# Substitutions in a minibinder against a bacterial peptidyl-prolyl cis-trans isomerase

The binder covered a pocket of aromatic and aliphatic side chains on a bacterial peptidyl-prolyl cis-trans isomerase, along with the neighboring strands and arginine-bearing rim. It was an 82-residue helical minibinder with a loop lying across that pocket. All structures and binding outcomes here were computed, and none was measured.

Target sequence: MKKFLVFLSTLFFASASHAEVVKTPTGLKYDNTVVGTGAEATPGQKVTVHYTGWLDQEGNKGVKFDSSVDRGTPFVFPLGAGRVIKGWDEGVAGMKEGGKRTLYIPAELGYGARGAGGAIPPNADLIFDVELIKVG

Starting binder sequence: MRVEDLSPEQQEAIARIAYAVYKAHPGESPERLARRAAREARRAVRRGSGEIAGPPFSPEAVEDFKRTHPSFYRRFLEELRR

Structure prediction before any mutation:
């Protein structure tokens, strides 16, 4: 029994290392780097996450522009309510507590042509690592 | 620092920082939050660092915050001038 569980753990870790990127019709892409086992995040729920954000540099993490991990305070928002960029409302939906996703957010689902705060230039694509800590 | 001397992009950035600080510290007084937000906004503008982006609030959420919490936002801008 314990040997089987260790084997499954190894297989799961290997899959996460080479997980497939999901592409959605909106142009959002994401990778479930860790599949959570807790409550599922659905629109209408308050969610608590940790995240780190980078400029997308040809599919790679470029300049880091923000991290809730660095600040030490999780970020709380109402999912599906338009309080975050569109790529987050779409990309966090369906995560389960304990899960981690990498979101590849095209500019139109991010900050678009206006950018954000000088740190995010106009038309910038973004990459976020998101960990779902809690639903509700 | 005077908000009117900032670019539109910088004005959005400091509004986003003010909202982030407001949300992160629900137990603090408005005066302490405004001072904290002003300190973070000055740091961000002077450095031009990636950290000035803050949480990924939509532009609509930031505008709603300014409209629904005008006393706090005014206090923040006053602290920023100091």
């Amino acid at each position: 029994m314990k040997k089987f569980l260790v084997f499954l753990s190894t297989l799961f870790f290997a899959s996460a290392s080479h997980a497939e990127v999901v592409k959605t019709p909106t142009g959002l892409k994401y990778d479930n780097t860790v599949v959570g086992t807790g409550a599922e995040a659905t629109p209408g729920q308050k969610v608590t996450v940790h995240y780190t954000g980078w400029l997308d540099q040809e599919g790679n993490k470029g300049v880091k522009f923000d991290s809730s991990v660095d600040r030490g305070t999780p970020f709380v928002f109402p999912l599906g309510a338009g309080r975050v960029i569109k790529g987050w409302d779409e990309g966090v939906a369906g995560m389960k507590e304990g899960g981690k996703r990498t979101l590849y957010i095209p500019a139109e689902l991010g900050y678009g042509a206006r950018g954000a705060g000088g740190a995010i230039p106009p038309n910038a694509d973004l990459i976020f690592d998101v960990e779902l800590i809690k639903v509700g | 620092m005077r908000v009117e001397d900032l670019s539109p992009e910088q004005q959005e950035a400091i509004a986003r920082i003010a909202y982030a600080v407001y949300k992160a510290h629900p137990g603090e007084s408005p005066e302490r939050l405004a001072r904290r937000a002003a300190r973070e906004a000055r740091r961000a503008v002077r450095r031009g660092s990636g950290e000035i982006a803050g949480p990924p609030f939509s532009p609509e959420a930031v505008e709603d915050f300014k409209r629904t919490h005008p006393s706090f936002y005014r206090r923040f801008l006053e602290e920023l001038r100091r």

Each trial altered the best design so far, called the baseline, and was compared with it. Substitutions always refer to the binder.

## Trial 1: p.Pro56Lys

The substitution p.Pro56Lys was expected to lower affinity for the target. In the binder's loop, Pro56 had nestled among target Tyr51, Phe75, Ile85 and Trp88, forming a backbone-to-backbone hydrogen bond with Ile85. The lysine variant could not be placed reliably. A long, charged side chain probably suited this hydrophobic pocket poorly.

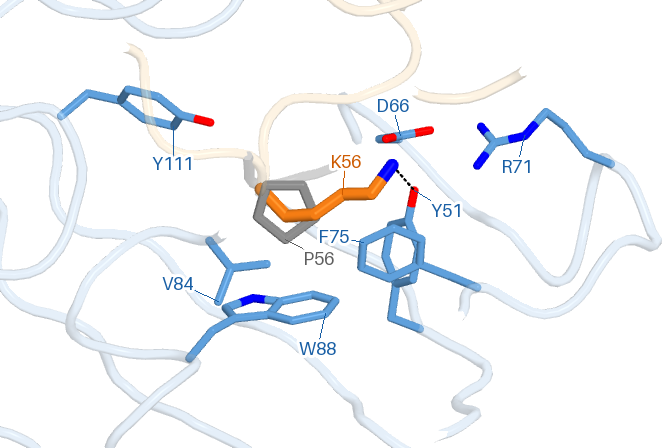
Close-up of p.Pro56Lys with target Tyr51, Phe75 and Trp88, showing the old side chain in gray, the new one in orange and target residues in blue. The close-ups each come from a single predicted structure, whose polar contacts are dashed; some don't hold up in repeat predictions, and the text doesn't count them.

## Trial 2: p.Phe57Gly

Predicted affinity following p.Phe57Gly turned out lower. The binder's next loop residue, Phe57, had rested against target Phe75, and with glycine no dependable binding position emerged. Glycine removes the aromatic ring and loosens the backbone, and either effect could have mattered.

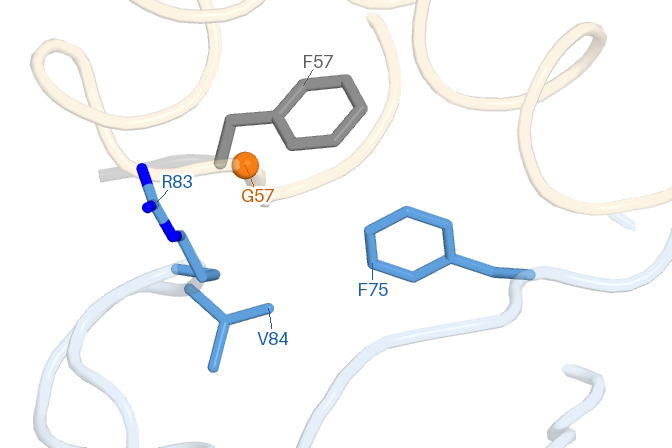
Close-up of p.Phe57Gly with target Phe75, Arg83 and Val84.

## Trial 3: p.Pro59Ala/p.Pro70Gly

Variant p.Pro59Ala/p.Pro70Gly had higher predicted affinity than the baseline. In the binder's third helix, Pro59 had leaned on target Arg114, which alanine only grazed. Position 70, in the fourth helix, made no lasting target contact as either residue. The contacts did not explain the gain, and neither substitution could be credited alone. Both entered the baseline.

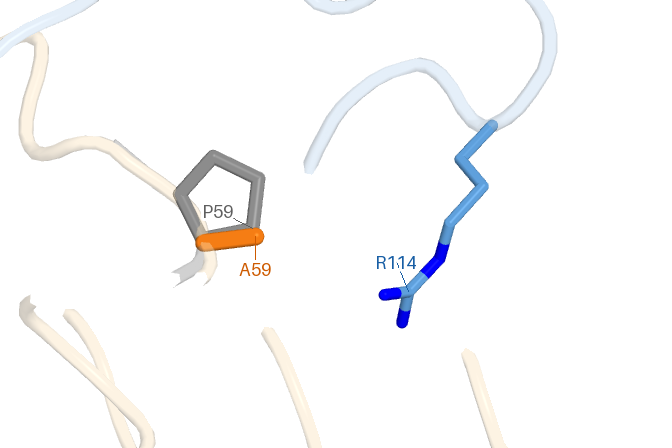
Close-up of p.Pro59Ala with target Arg114.

## Trial 4: p.Glu60Arg

Introducing p.Glu60Arg was expected to leave affinity about the same. Glu60, in the binder's third helix, had made no consistent target contact. Arginine formed a hydrogen bond to the backbone of target Ala81 but brought positive charge near target Arg83. Bond and repulsion may have canceled out. The baseline kept Glu60.

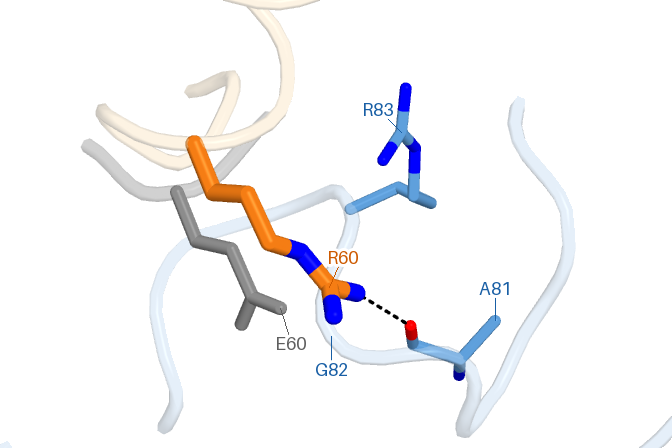
Close-up of p.Glu60Arg with target Ala81, Gly82 and Arg83.

## Trial 5: p.Pro55Lys

Modelled affinity after p.Pro55Lys came out far lower. Binder Pro55 had lain against target Phe75, whereas the lysine variant yielded no trustworthy complex. Proline restricts backbone rotation, so it may have held the loop in shape as well as offering a compact nonpolar surface.

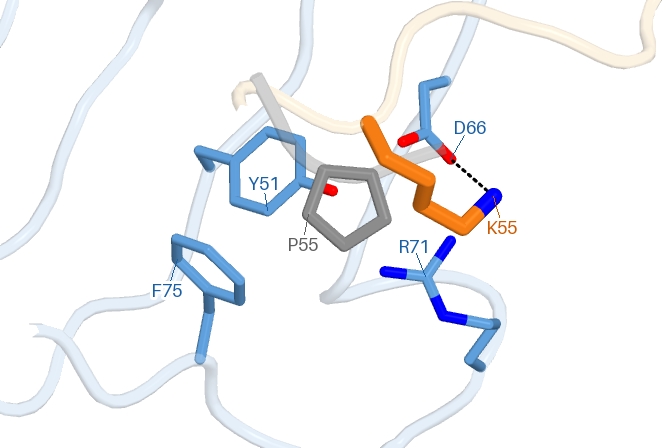
Close-up of p.Pro55Lys with target Tyr51, Asp66, Arg71 and Phe75.

## Trial 6: p.Ala13Asn

Variant p.Ala13Asn had lower predicted affinity than the baseline. Both residues, in the binder's first helix, sat against target Gly117, so the contacts offered no explanation. Asparagine is more polar and less favorable in helices than alanine, which may have contributed.

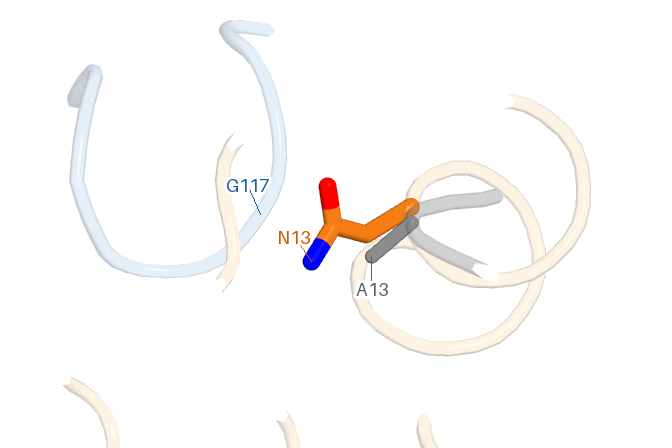
Close-up of p.Ala13Asn with target Gly117.

## Trial 7: p.Lys23Met

The substitution p.Lys23Met was expected to raise affinity. Lys23, in the binder's first helix, had only brushed target Val76, while methionine settled against it. A flexible, uncharged side chain plausibly matched that nonpolar strand residue better. Although binder Ser58 lost its contact with target Val84, Met23 was carried forward.

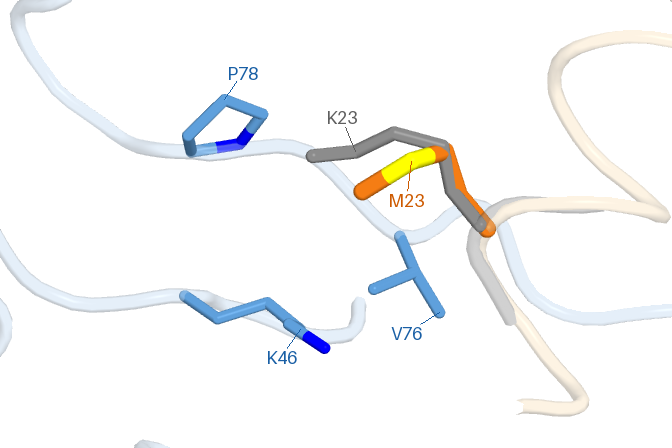
Close-up of p.Lys23Met with target Lys46, Val76 and Pro78, with the old binder superimposed on the new pose.

## Trial 8: p.Arg16Met/p.Tyr19Arg

Predicted affinity following p.Arg16Met/p.Tyr19Arg turned out far lower. In the binder's first helix, Arg16 had sat near the like charge of target Arg114, and Tyr19 had hydrogen-bonded to target Arg83. The variant could not be positioned with confidence. Arg19 may have been repelled by target Arg83, but its effect could not be separated from that of Met16.

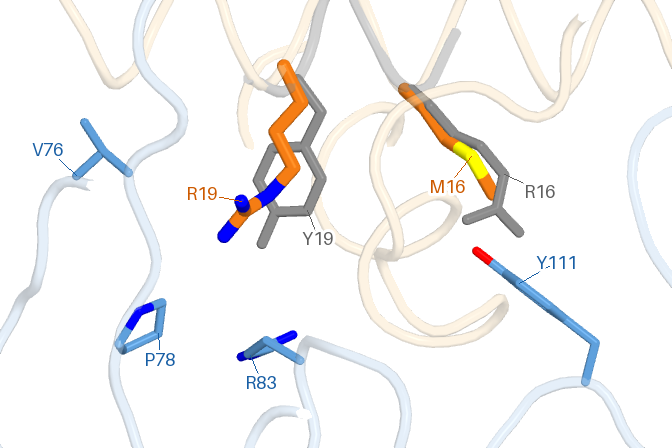
Close-up of p.Arg16Met/p.Tyr19Arg with target Val76, Pro78, Arg83 and Tyr111.

## Trial 9: p.Gln11Phe/p.Pro56Phe

Variant p.Gln11Phe/p.Pro56Phe fell far below the baseline in predicted affinity. Gln11, in the binder's first helix, had lacked a stable target contact, whereas Pro56 had occupied the pocket. No reliable arrangement emerged for the variant. Crowding of the pocket was the likelier cause, though this trial alone could not establish it.

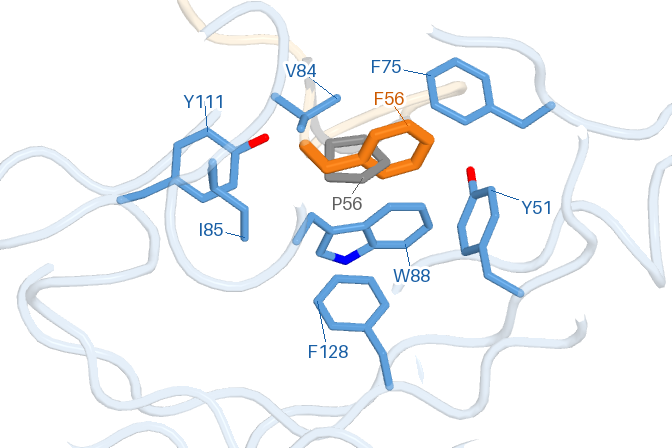
Close-up of p.Pro56Phe with target Tyr51, Phe75, Ile85 and Trp88.

## Trial 10: p.Ala20Glu/p.Ala61Ile

Together, p.Ala20Glu/p.Ala61Ile were expected to lower affinity greatly. In the binder's first helix, Glu20 retained alanine's contact with target Phe75 and added a salt bridge to target Arg71. In the third helix, Ile61 met target Arg83 as alanine had. However, binder Met23 lost target Val76, and binder Pro55 lost target Arg71. Either larger side chain may have displaced the binder, outweighing the new salt bridge.

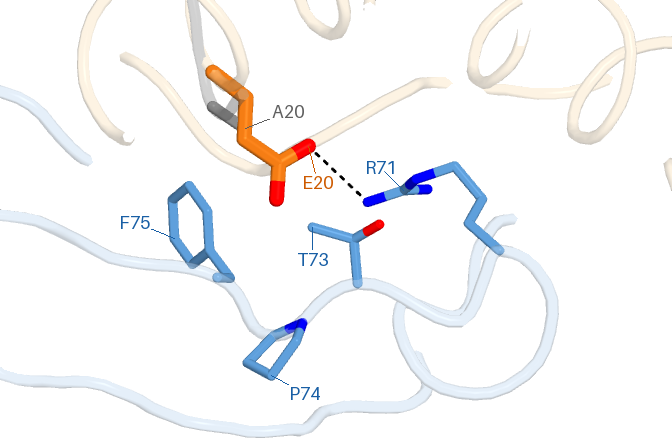
Close-up of p.Ala20Glu with target Arg71, Thr73 and Phe75.

## Trial 11: p.Glu40Arg/p.Ala44Met

Computed affinity after p.Glu40Arg/p.Ala44Met came out lower. In the binder's second helix, Glu40 had lain against target Arg71 and hydrogen-bonded to target Thr73; arginine instead put a like charge beside Arg71. Ala44 had grazed that same target arginine, while methionine found no steady partner.

Elsewhere in the binder, Ser58 regained target Val84, but Met23 lost target Val76, and Ile17 and Arg43 lost their interactions with target Arg71. Repulsion was a plausible cause, though neither substitution was isolated.

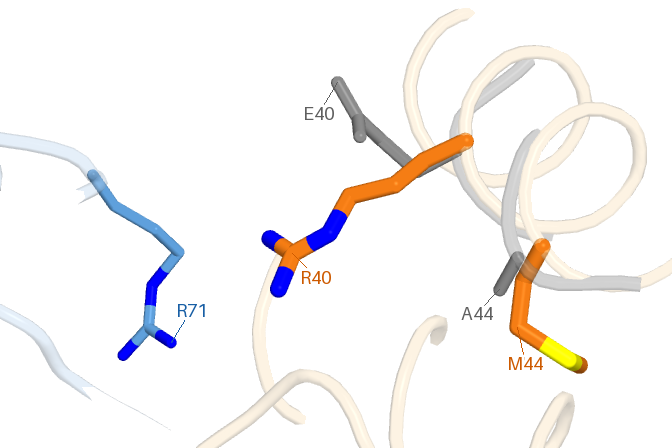
Close-up of p.Glu40Arg/p.Ala44Met with target Arg71, with the old binder overlaid on the new pose.

## Trial 12: p.Pro56Phe

Variant p.Pro56Phe had far lower predicted affinity than the baseline. Proline's snug contacts and backbone bond to target Ile85 again gave way to an uncertain placement. This substitution was therefore enough to produce a large loss without the Phe11 of trial 9. Being hydrophobic evidently did not suffice in the pocket.

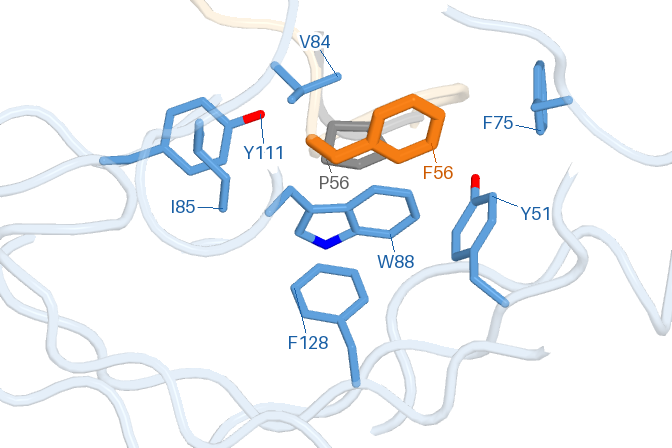
Close-up of p.Pro56Phe with target Tyr51, Phe75, Trp88 and Phe128.

## Trial 13: p.Pro56Trp

The substitution p.Pro56Trp was expected to reduce affinity sharply. With tryptophan replacing the proline that had sat among target Tyr51, Phe75, Ile85 and Trp88, no credible complex emerged. Lysine, phenylalanine and tryptophan are all larger than proline and lack its backbone constraint, suggesting that the pocket favored proline's size and shape.

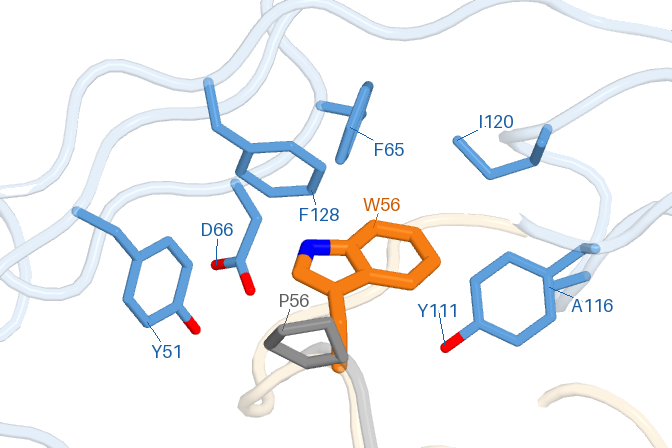
Close-up of p.Pro56Trp with target Tyr51, Phe65, Tyr111 and Ile120.

## Trial 14: p.Tyr19Phe

Predicted affinity following p.Tyr19Phe turned out about the same. Removing the hydroxyl ended the hydrogen bond to target Arg83 and left binder Phe19 without a persistent contact, while binder Ser58 regained target Val84. The bond apparently contributed little, or its loss was offset. The baseline stayed as it was.

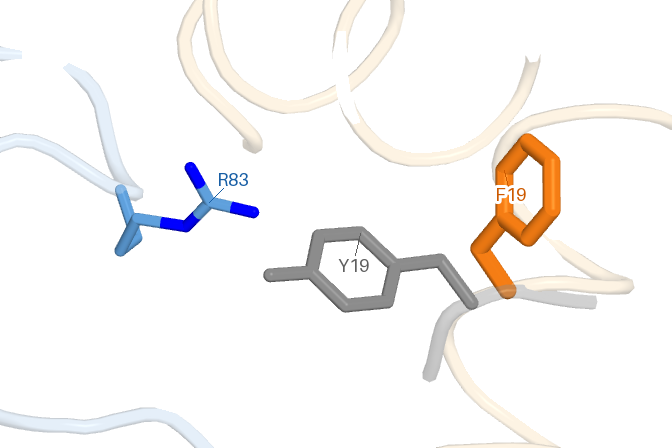
Close-up of p.Tyr19Phe with target Arg83.

## Trial 15: p.Tyr19Glu

Variant p.Tyr19Glu exceeded the baseline in predicted affinity. Glutamate replaced tyrosine's hydrogen bond to target Arg83 with a salt bridge. The gain came even though binder Ile17 and Arg43 lost target Arg71, and binder Arg47 lost target Asp70. Charge pairing would fit the whole series at position 19: the neutral rings performed alike, the acid did better, and arginine appeared in a much poorer double variant. Glu19 joined the baseline.

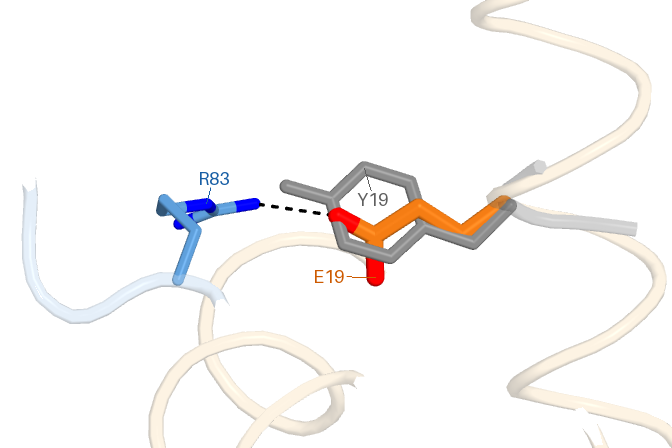
Close-up of p.Tyr19Glu with target Arg83.

## Trial 16: p.Pro55Tyr

Introducing p.Pro55Tyr was expected to lower affinity. Tyrosine preserved proline's contacts with target Arg71 and Phe75, and added a hydrogen bond to Arg71 and backbone-involving hydrogen bonds with target Asp66 and Tyr111. Yet binder Pro56 lost its packing against target Ile85, binder Met23 left target Val76, and binder Glu40 lost its bond to target Thr73. The larger residue seemed to gain local bonds by disturbing the wider fit.

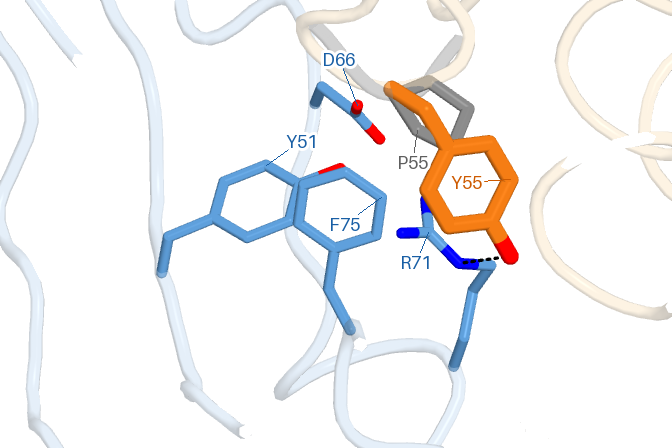
Close-up of p.Pro55Tyr with target Tyr51, Asp66, Arg71 and Phe75.

## Trial 17: p.Glu40Thr

Modelled affinity after p.Glu40Thr was essentially unchanged. In this baseline, binder Glu40 formed a salt bridge with target Arg71 and a hydrogen bond with target Thr73, whereas threonine merely skimmed Arg71. Those polar bonds appeared dispensable, so their loss alone was unlikely to explain trial 11. Glu40 was retained.

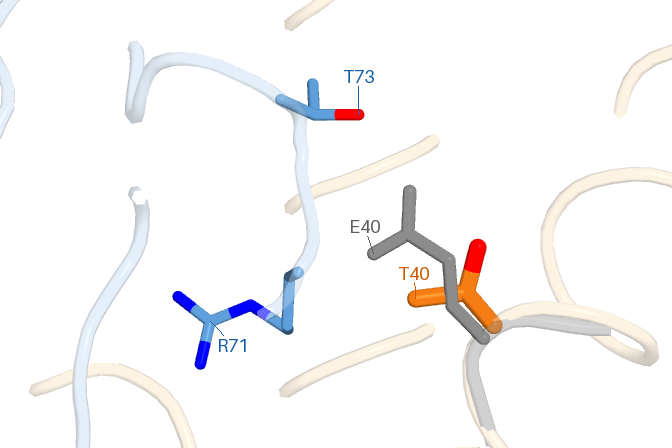
Close-up of p.Glu40Thr with target Arg71 and Thr73.

## The resulting design

The best design carried p.Tyr19Glu/p.Lys23Met/p.Pro59Ala/p.Pro70Gly. Its predicted affinity was far higher than that of the starting binder, and its interface was modelled with confidence.

Final binder sequence: MRVEDLSPEQQEAIARIAEAVYMAHPGESPERLARRAAREARRAVRRGSGEIAGPPFSAEAVEDFKRTHGSFYRRFLEELRR

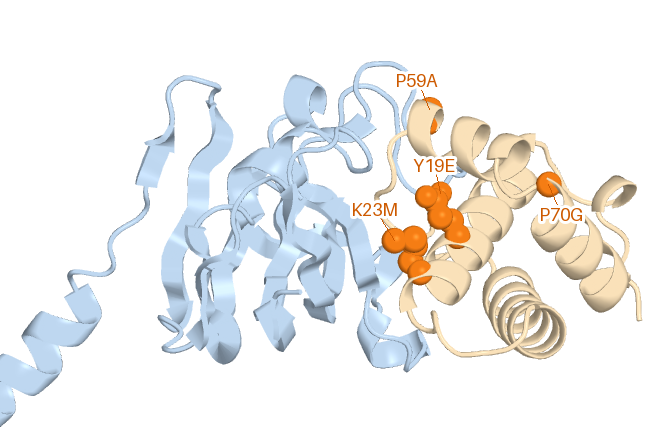
The whole final complex, with the target in pale blue, the binder in pale orange and side chains that differ from the start as orange spheres.

## What the target wants from a binder

The predictions favored an intact binder loop, with Pro56 in the pocket formed by target Tyr51, Phe75, Ile85 and Trp88, and Pro55 and Phe57 against target Phe75. Backbone bonds from binder Pro56 to target Ile85 and from binder Ser58 to target Arg83 accompanied this fit.

Around the pocket, they favored an acid at binder position 19, joining binder Asp64 in pairing with target Arg83, and nonpolar methionine at position 23 against target Val76. Binder Ala59 and Gly70 helped as a pair, for unclear reasons, and position 40 accepted glutamate or threonine.

They disfavored larger or charged replacements for the loop prolines, glycine at binder position 57, asparagine at 13, and the joint enlargement of Ala20 and Ala61. Arginine facing the target's arginines never improved the predicted outcome. A new polar bond was no guarantee of higher predicted affinity, particularly when nonpolar contacts elsewhere were lost.